# Designing a minibinder against a bacterial DinB-like domain-containing protein

Our target was a bacterial DinB-like domain-containing protein: MYYPILKNNVYVVMTVSQLPYLPEFFDRYITLIPSEATLMSQFEEAKTQMERIRPSLIQFENYRYQPHKWTPKDILQHLIDNERIQSYRALAFARGETASLPGYNENSYAENTLAEGRNMTDLLDEFYLVRESSRVLFDSFSEAQLLREGICSNIKITVLALGFQIIGHQFHHQTVLKERYFQ

We started from this minibinder: MVTVTLRIVNADFLDEDDAYKIGFELRQRSKERAGFEAEGLKIKAYVDPSTGDLVAEIRFEYSGVSEEELEEAFEAVVEEMDDGNEDLEFEF

A model of the two together, with the target as the first chain:
């Protein structure tokens, strides 16, 4: 018997426009999301968008449009790494972390991956596992927890904004893929 | 309100997104070094069509330090980030 009476944890009917403020730097990602979109709706929308570009990601998996530029595999690994870090920040702040959390150097991380030796289908499988973990994490937060804030990379940010950043960051890189990689 | 203009020369393999991120790093490290408060960050990143250089115009409100202290912090951080390569130039 499934448990249909699980307490309705009223998690997120909150929209981008309901953020108490836009965080510095990360606002560039968050503003790619419609102002009336809810966080959970955007987890679903982002999943749909990634599914649509899957054939192109596979087709161009090792393409570089210039020397030294990432491949789509490097980009996928970067999306995965960023999401794990932002989910950790969200978890920490939702749990009352008061310490300022460090930034990370995305180019240094990219230089230390083994993404070149992986295939795109394995990277996509990992991406969806991490995304589902993120969705479940954000779904578990109360409204009060979503409005908690912390400091990372010396930027003040709410838990809710970290959730939207994950989605908007994917949308940003999808634009880069479409404009510079998917010929 | 202050605007700091960062110019990145000899950056053939960088783009506007890189300029944006380098400008952000400059402001954040300067904030940490000098201990000022800041808000309202806006960064405009582009390629200067006359030179081909990358430019980041870093605009923000600040408090807790003098203009001189702000400028000294930015100067010190630019020197650290450039690490002797002479690829980064800035002005207030």
């Amino acid at each position: 018997m499934y448990y249909p009476i699980l307490k309705n944890n009223v998690y997120v009917v909150m929209t981008v426009s309901q953020l108490p403020y836009l965080p510095e730097f990360f606002d560039r990602y968050i503003t790619l999301i419609p102002s009336e979109a809810t966080l959970m709706s955007q987890f679903e929308e982002a999943k749909t968008q990634m599914e649509r570009i899957r054939p192109s990601l596979i087709q161009f998996e090792n393409y570089r449009y210039q020397p030294h530029k990432w491949t789509p595999k490097d980009i996928l690994q970067h999306l995965i790494d960023n999401e794990r870090i932002q989910s950790y920040r969200a978890l920490a702040f939702a749990r009352g972390e008061t310490a300022s959390l460090p930034g990370y150097n995305e180019n240094s991380y990219a230089e230390n991956t083994l993404a070149e030796g992986r295939n795109m289908t394995d990277l996509l499988d990992e991406f969806y596992l991490v995304r589902e973990s993120s969705r479940v994490l954000f779904d578990s937060f109360s409204e009060a927890q979503l409005l908690r804030e912390g400091i990372c990379s010396n930027i003040k940010i709410t838990v809710l904004a970290l959730g939207f950043q994950i989605i908007g960051h994917q949308f940003h890189h999808q634009t880069v893929l479409k404009e510079r990689y998917f010929q | 309100m202050v605007t700091v203009t960062l110019r990145i020369v000899n950056a053939d393999f960088l783009d506007e997104d890189d300029a944006y991120k380098i400008g952000f790093e400059l402001r954040q490290r300067s904030k940490e070094r000098a201990g000022f408060e800041a808000e309202g960050l806006k960064i405009k990143a582009y390629v200067d069509p006359s030179t081909g250089d990358l430019v980041a115009e870093i605009r923000f409100e600040y408090s807790g330090v003098s203009e001189e202290e702000l400028e000294e912090a930015f100067e010190a951080v630019v020197e650290e980030m450039d690490d002797g390569n002479e690829d980064l130039e800035f002005e207030f």

All structures here were modeled, and every effect on binding is a computed estimate that has not been tested experimentally.

## The first helix and the loop before it

The first variant changed glutamine 28 to arginine, in the binder's first helix, and was predicted to bind far worse. Gln28 had hydrogen-bonded to the backbone of target Asn154. With arginine, the model found no reliable placement for the binder, perhaps because a longer, charged side chain could not reproduce that bond.

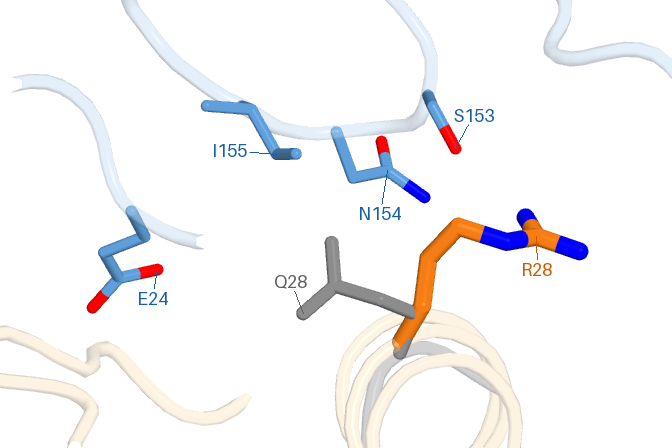
Glutamine 28 to arginine, overlaid on the earlier pose, with the old side chain gray, the new one orange, and target Glu24, Ser153, Asn154 and Ile155 blue. In every panel, a dashed line is a polar contact in that particular model; some don't hold up in repeat predictions, and the text doesn't count them.

Next came aspartate 12 to glutamate in the preceding loop, with lysine 21 to asparagine in the helix. This pair was predicted to bind better and became the working design. Lys21 had formed a salt bridge with target Glu106 but sat near the positive target Arg28. Asn21 hydrogen-bonded to that same glutamate, plausibly without the repulsion. Binder Glu12 and Leu14 gained backbone hydrogen bonds with target Lys69, which lost its salt bridge to binder Asp15, and binder Asp17 reached target His172. Neither mutation could be credited alone.

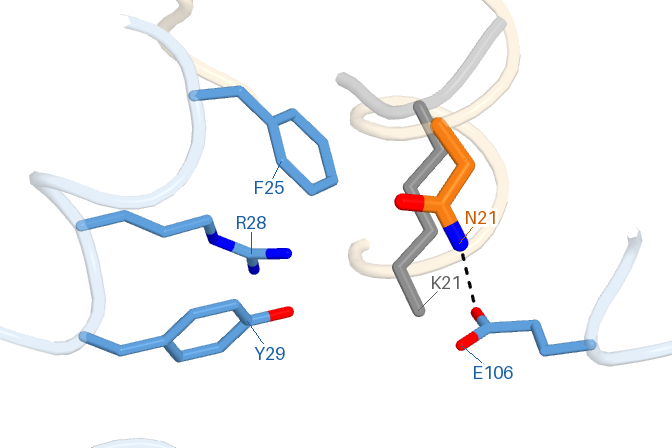
Lysine 21 to asparagine, with target Phe25, Arg28, Tyr29 and Glu106.

Changing aspartate 15 to serine and glutamate 16 to aspartate, where loop meets helix, made binding far less likely, by the model. Asp15 had only grazed target Tyr65 and Lys69, while Glu16 had paired with target Arg180. The new complex was too uncertain to show which mutation mattered.

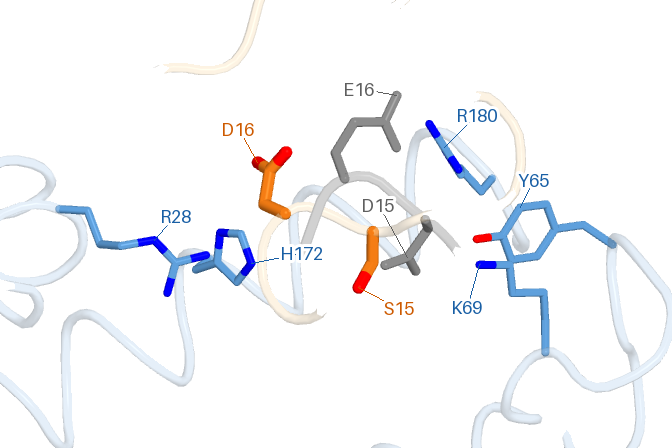
Aspartate 15 to serine and glutamate 16 to aspartate, with target Tyr65, Lys69 and Arg180.

## Around the target's Glu24

One variant combined glutamate 12 to valine, arginine 27 to glutamine in the helix, and glutamate 39 to tryptophan in the second strand. It was predicted to bind worse. Target Glu24 lost its salt bridge with binder Arg27 and its faint contact with binder Glu39, while Val12 lacked the backbone hydrogen bond with target Lys69. Any of these losses could have contributed.

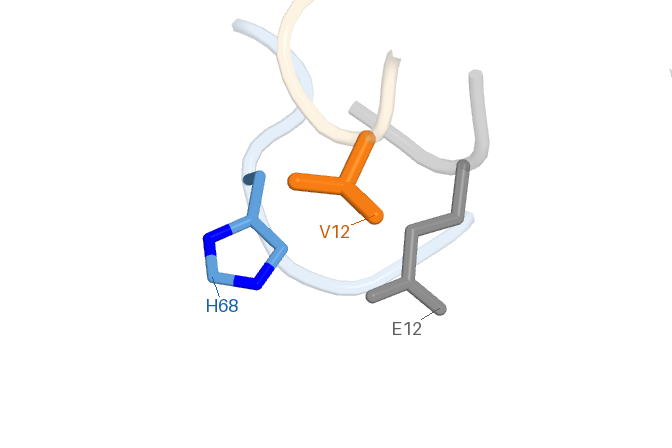
Glutamate 12 to valine, with target His68.

Leucine 41 to serine, in another binder loop, was predicted to be deleterious. Leu41 had rested against target Glu24 and shared a backbone hydrogen bond with it. Serine kept neither contact, and binder Lys42 lost its salt bridge to target Asp27. Leucine's nonpolar bulk probably helped seat this loop.

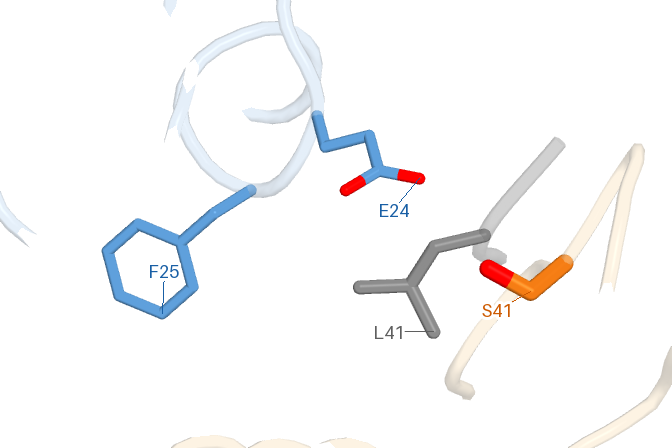
Leucine 41 to serine, with target Glu24 and Phe25.

With arginine 27 to tyrosine, the design was more likely to bind, by the model, and the mutation was kept. The salt bridge to target Glu24 gave way to a hydrogen bond and packing, a combination that tyrosine's hydroxyl and ring can supply. Binder Phe24 and Lys31 also gained contacts with that glutamate, although binder Lys42 lost its salt bridge. Surrounding the glutamate apparently counted for more than the original charge pair.

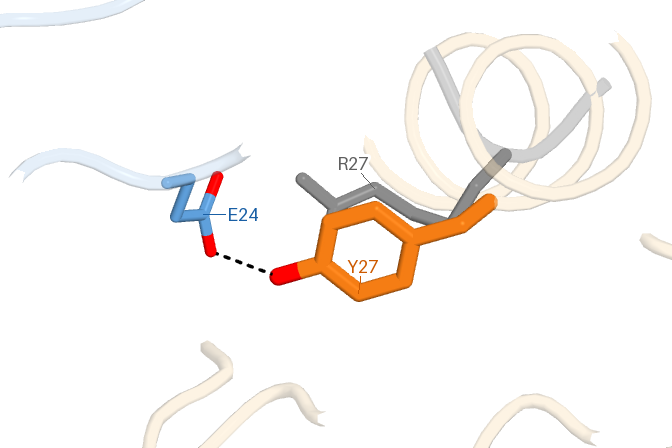
Arginine 27 to tyrosine, with target Glu24.

## The start of the helix and the fourth strand

Aspartate 17 to alanine, early in the helix, was predicted to be strongly deleterious. Asp17 had formed a salt bridge with target Arg28 while hydrogen-bonding to and lying against target His172. Alanine's methyl group offers neither charge nor hydrogen bonds, which probably explains why no convincing complex emerged.

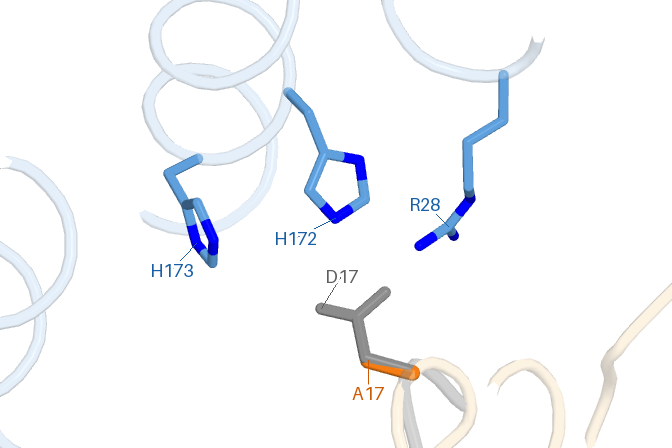
Aspartate 17 to alanine, overlaid on the earlier pose, with target Arg28, His172 and His173.

In the binder's fourth strand, tyrosine 62 to alanine was predicted to be neutral. Neither side chain held a contact with the target. Elsewhere, binder Lys31 lost its salt bridge to target Glu24, suggesting that this bridge was dispensable. The working design kept its tyrosine.

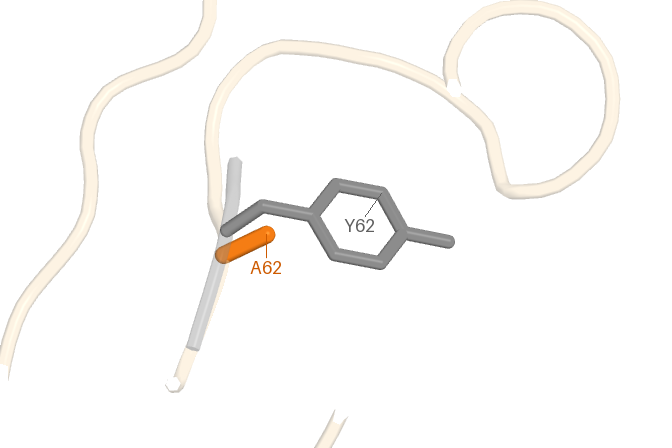
Tyrosine 62 to alanine, with no target residue near enough to draw.

Next door, glutamate 61 to lysine left the design about as likely to bind, by the model, and was not kept. The charge was reversed, but neither residue engaged the target.

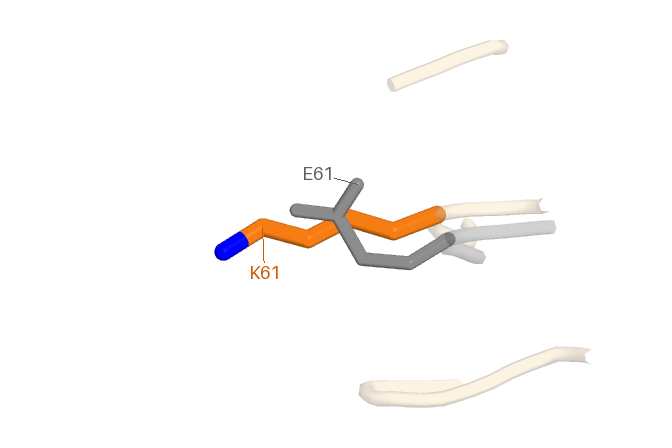
Glutamate 61 to lysine, with no target residue in range.

Arginine 59 to threonine, on the same strand, was also predicted to be neutral and was set aside. Threonine generally suits strands, but this position made no lasting target contact before or after.

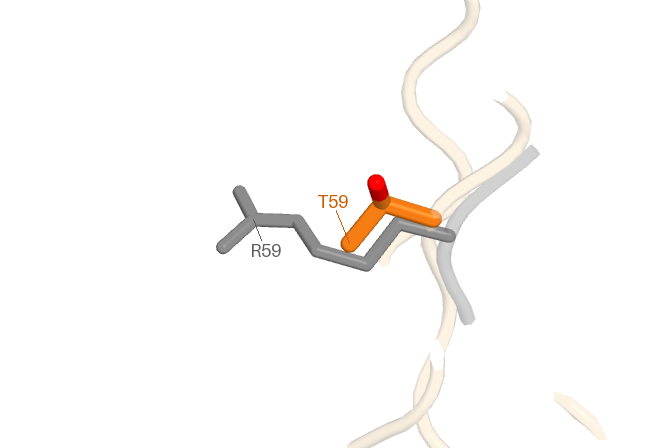
Arginine 59 to threonine, with no target residue nearby.

## Along the loop and the helix face

Aspartate 15 to isoleucine came together with phenylalanine 24 to tyrosine, and the variant was predicted to bind far worse. Binder Phe24 had nestled against target Glu24, Phe25 and Ile155, where an added hydroxyl might be hard to accommodate. This was also the second variant lacking Asp15 that the model could not place reliably, though that residue's light contacts offered no explanation.

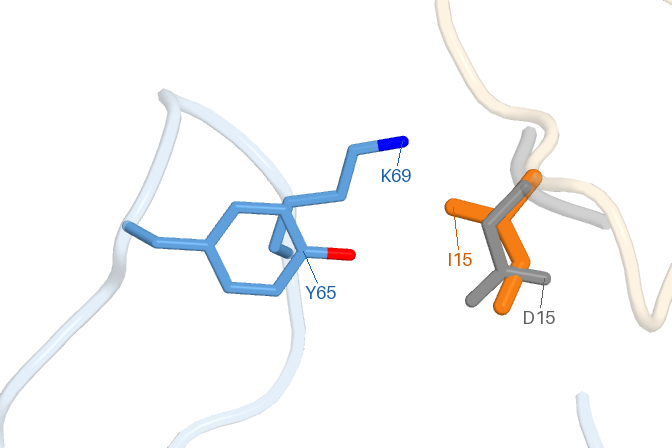
Aspartate 15 to isoleucine, overlaid on the earlier pose, with target Tyr65 and Lys69.

Pairing glutamate 16 to aspartate with aspartate 17 to threonine made binding much less likely, by the model. Asp16 preserved the salt bridge to target Arg180, but Thr17 held neither target Arg28 nor His172. As with alanine, the missing carboxylate at position 17 seemed the likely cause.

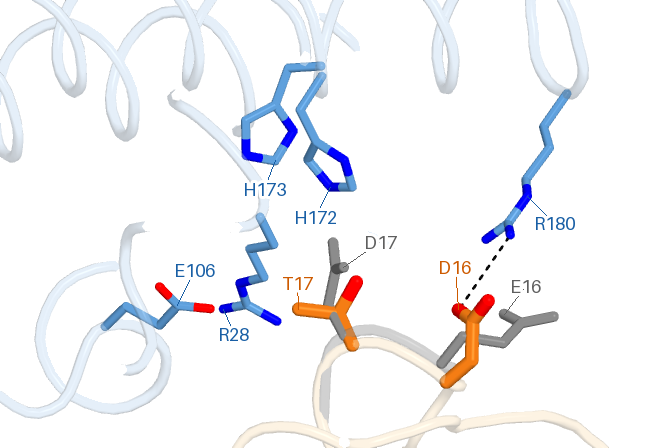
Glutamate 16 to aspartate and aspartate 17 to threonine, with target Arg28, His172 and Arg180.

In the loop, phenylalanine 13 to valine was predicted to be neutral and was not adopted. Valine leaned on target His68 as phenylalanine had, so that contact apparently needed no aromatic ring from the binder.

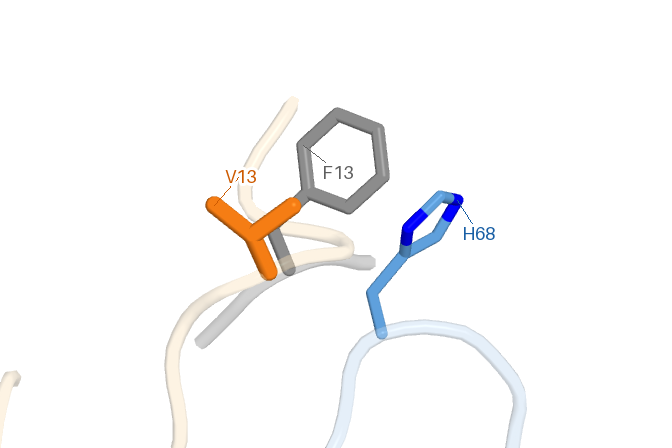
Phenylalanine 13 to valine, with target His68.

Another variant carried leucine 14 to phenylalanine, glutamate 16 to aspartate and glutamine 28 to leucine. Together they were predicted to be deleterious. Phe14 kept the backbone hydrogen bond with target Lys69, and Asp16 still paired with target Arg180. Leu28, however, merely brushed target Ser153 and Asn154, whose backbone Gln28 had hydrogen-bonded. Losing the amide was the likeliest cause, although this variant did not isolate it.

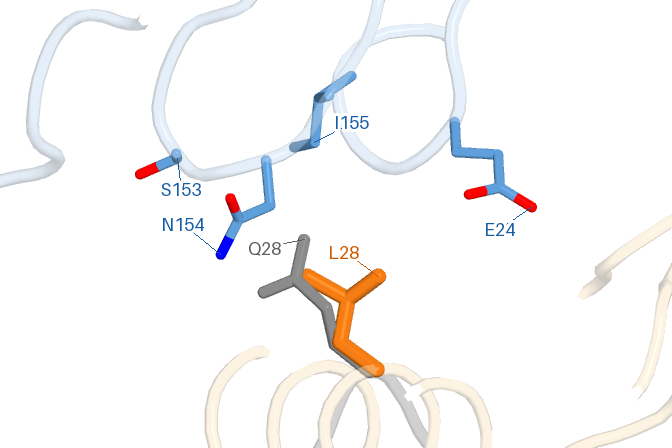
Glutamine 28 to leucine, with target Ser153, Asn154 and Ile155.

Then came leucine 6 to valine in the first strand, phenylalanine 13 to threonine in the loop, and glutamate 86 to methionine in the fifth strand. The variant was predicted to bind better, and all three entered the working design. Thr13 lay against target His68 as Phe13 had, while positions 6 and 86 had no stable target contact in either form. The contacts did not explain the gain.

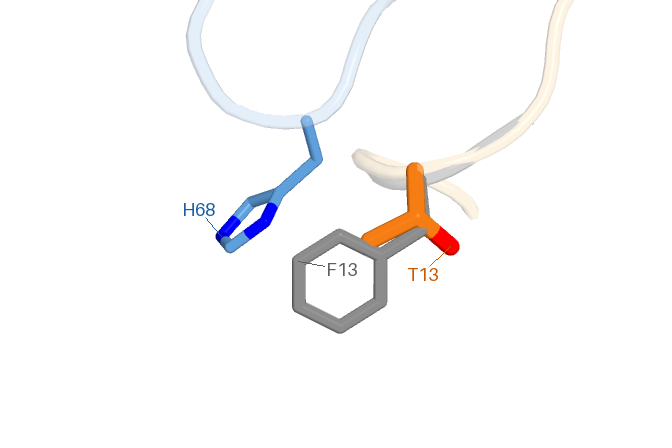
Phenylalanine 13 to threonine, with target His68.

On its own, glutamate 16 to aspartate was predicted to be neutral, so Glu16 stayed. The shorter acid still reached target Arg180. Although the background had changed, this suggested that the earlier losses involving Asp16 came from the accompanying mutations, including serine at position 15.

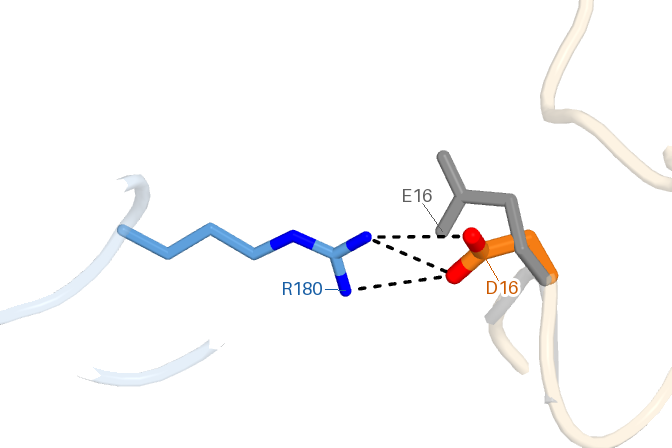
Glutamate 16 to aspartate, with target Arg180.

## The whole interface

The best design overall was predicted to bind far better than the start: MVTVTVRIVNAETLDEDDAYNIGFELYQRSKERAGFEAEGLKIKAYVDPSTGDLVAEIRFEYSGVSEEELEEAFEAVVEEMDDGNMDLEFEF

It carried leucine 6 to valine, aspartate 12 to glutamate, phenylalanine 13 to threonine, lysine 21 to asparagine, arginine 27 to tyrosine and glutamate 86 to methionine.

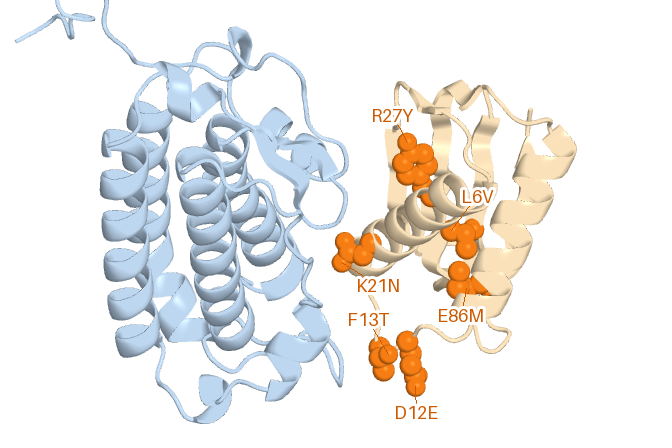
The final complex, with the target pale blue, the binder pale orange, and side chains that differ from the start as orange spheres.

So what did this target want? The predictions favored an interface carried by the binder's first helix: aspartate at 17 for target Arg28 and His172, tyrosine at 27 for target Glu24, and glutamine at 28 for the backbone of target Ser153 and Asn154. Between them, the aromatic Tyr20 and Phe24 and the neutral Asn21 lay against target Phe25, though none was tested alone. Either acid served at 16.

In the binder's loops, the predictions favored leucine at 41 and, less certainly, aspartate at 15. Position 13 tolerated smaller side chains, and position 14 kept a backbone hydrogen bond with target Lys69. The changes to avoid were removing the carboxylate at 17, replacing the amide at 28 and making 41 small and polar, while mutating the fourth strand offered no predicted gain.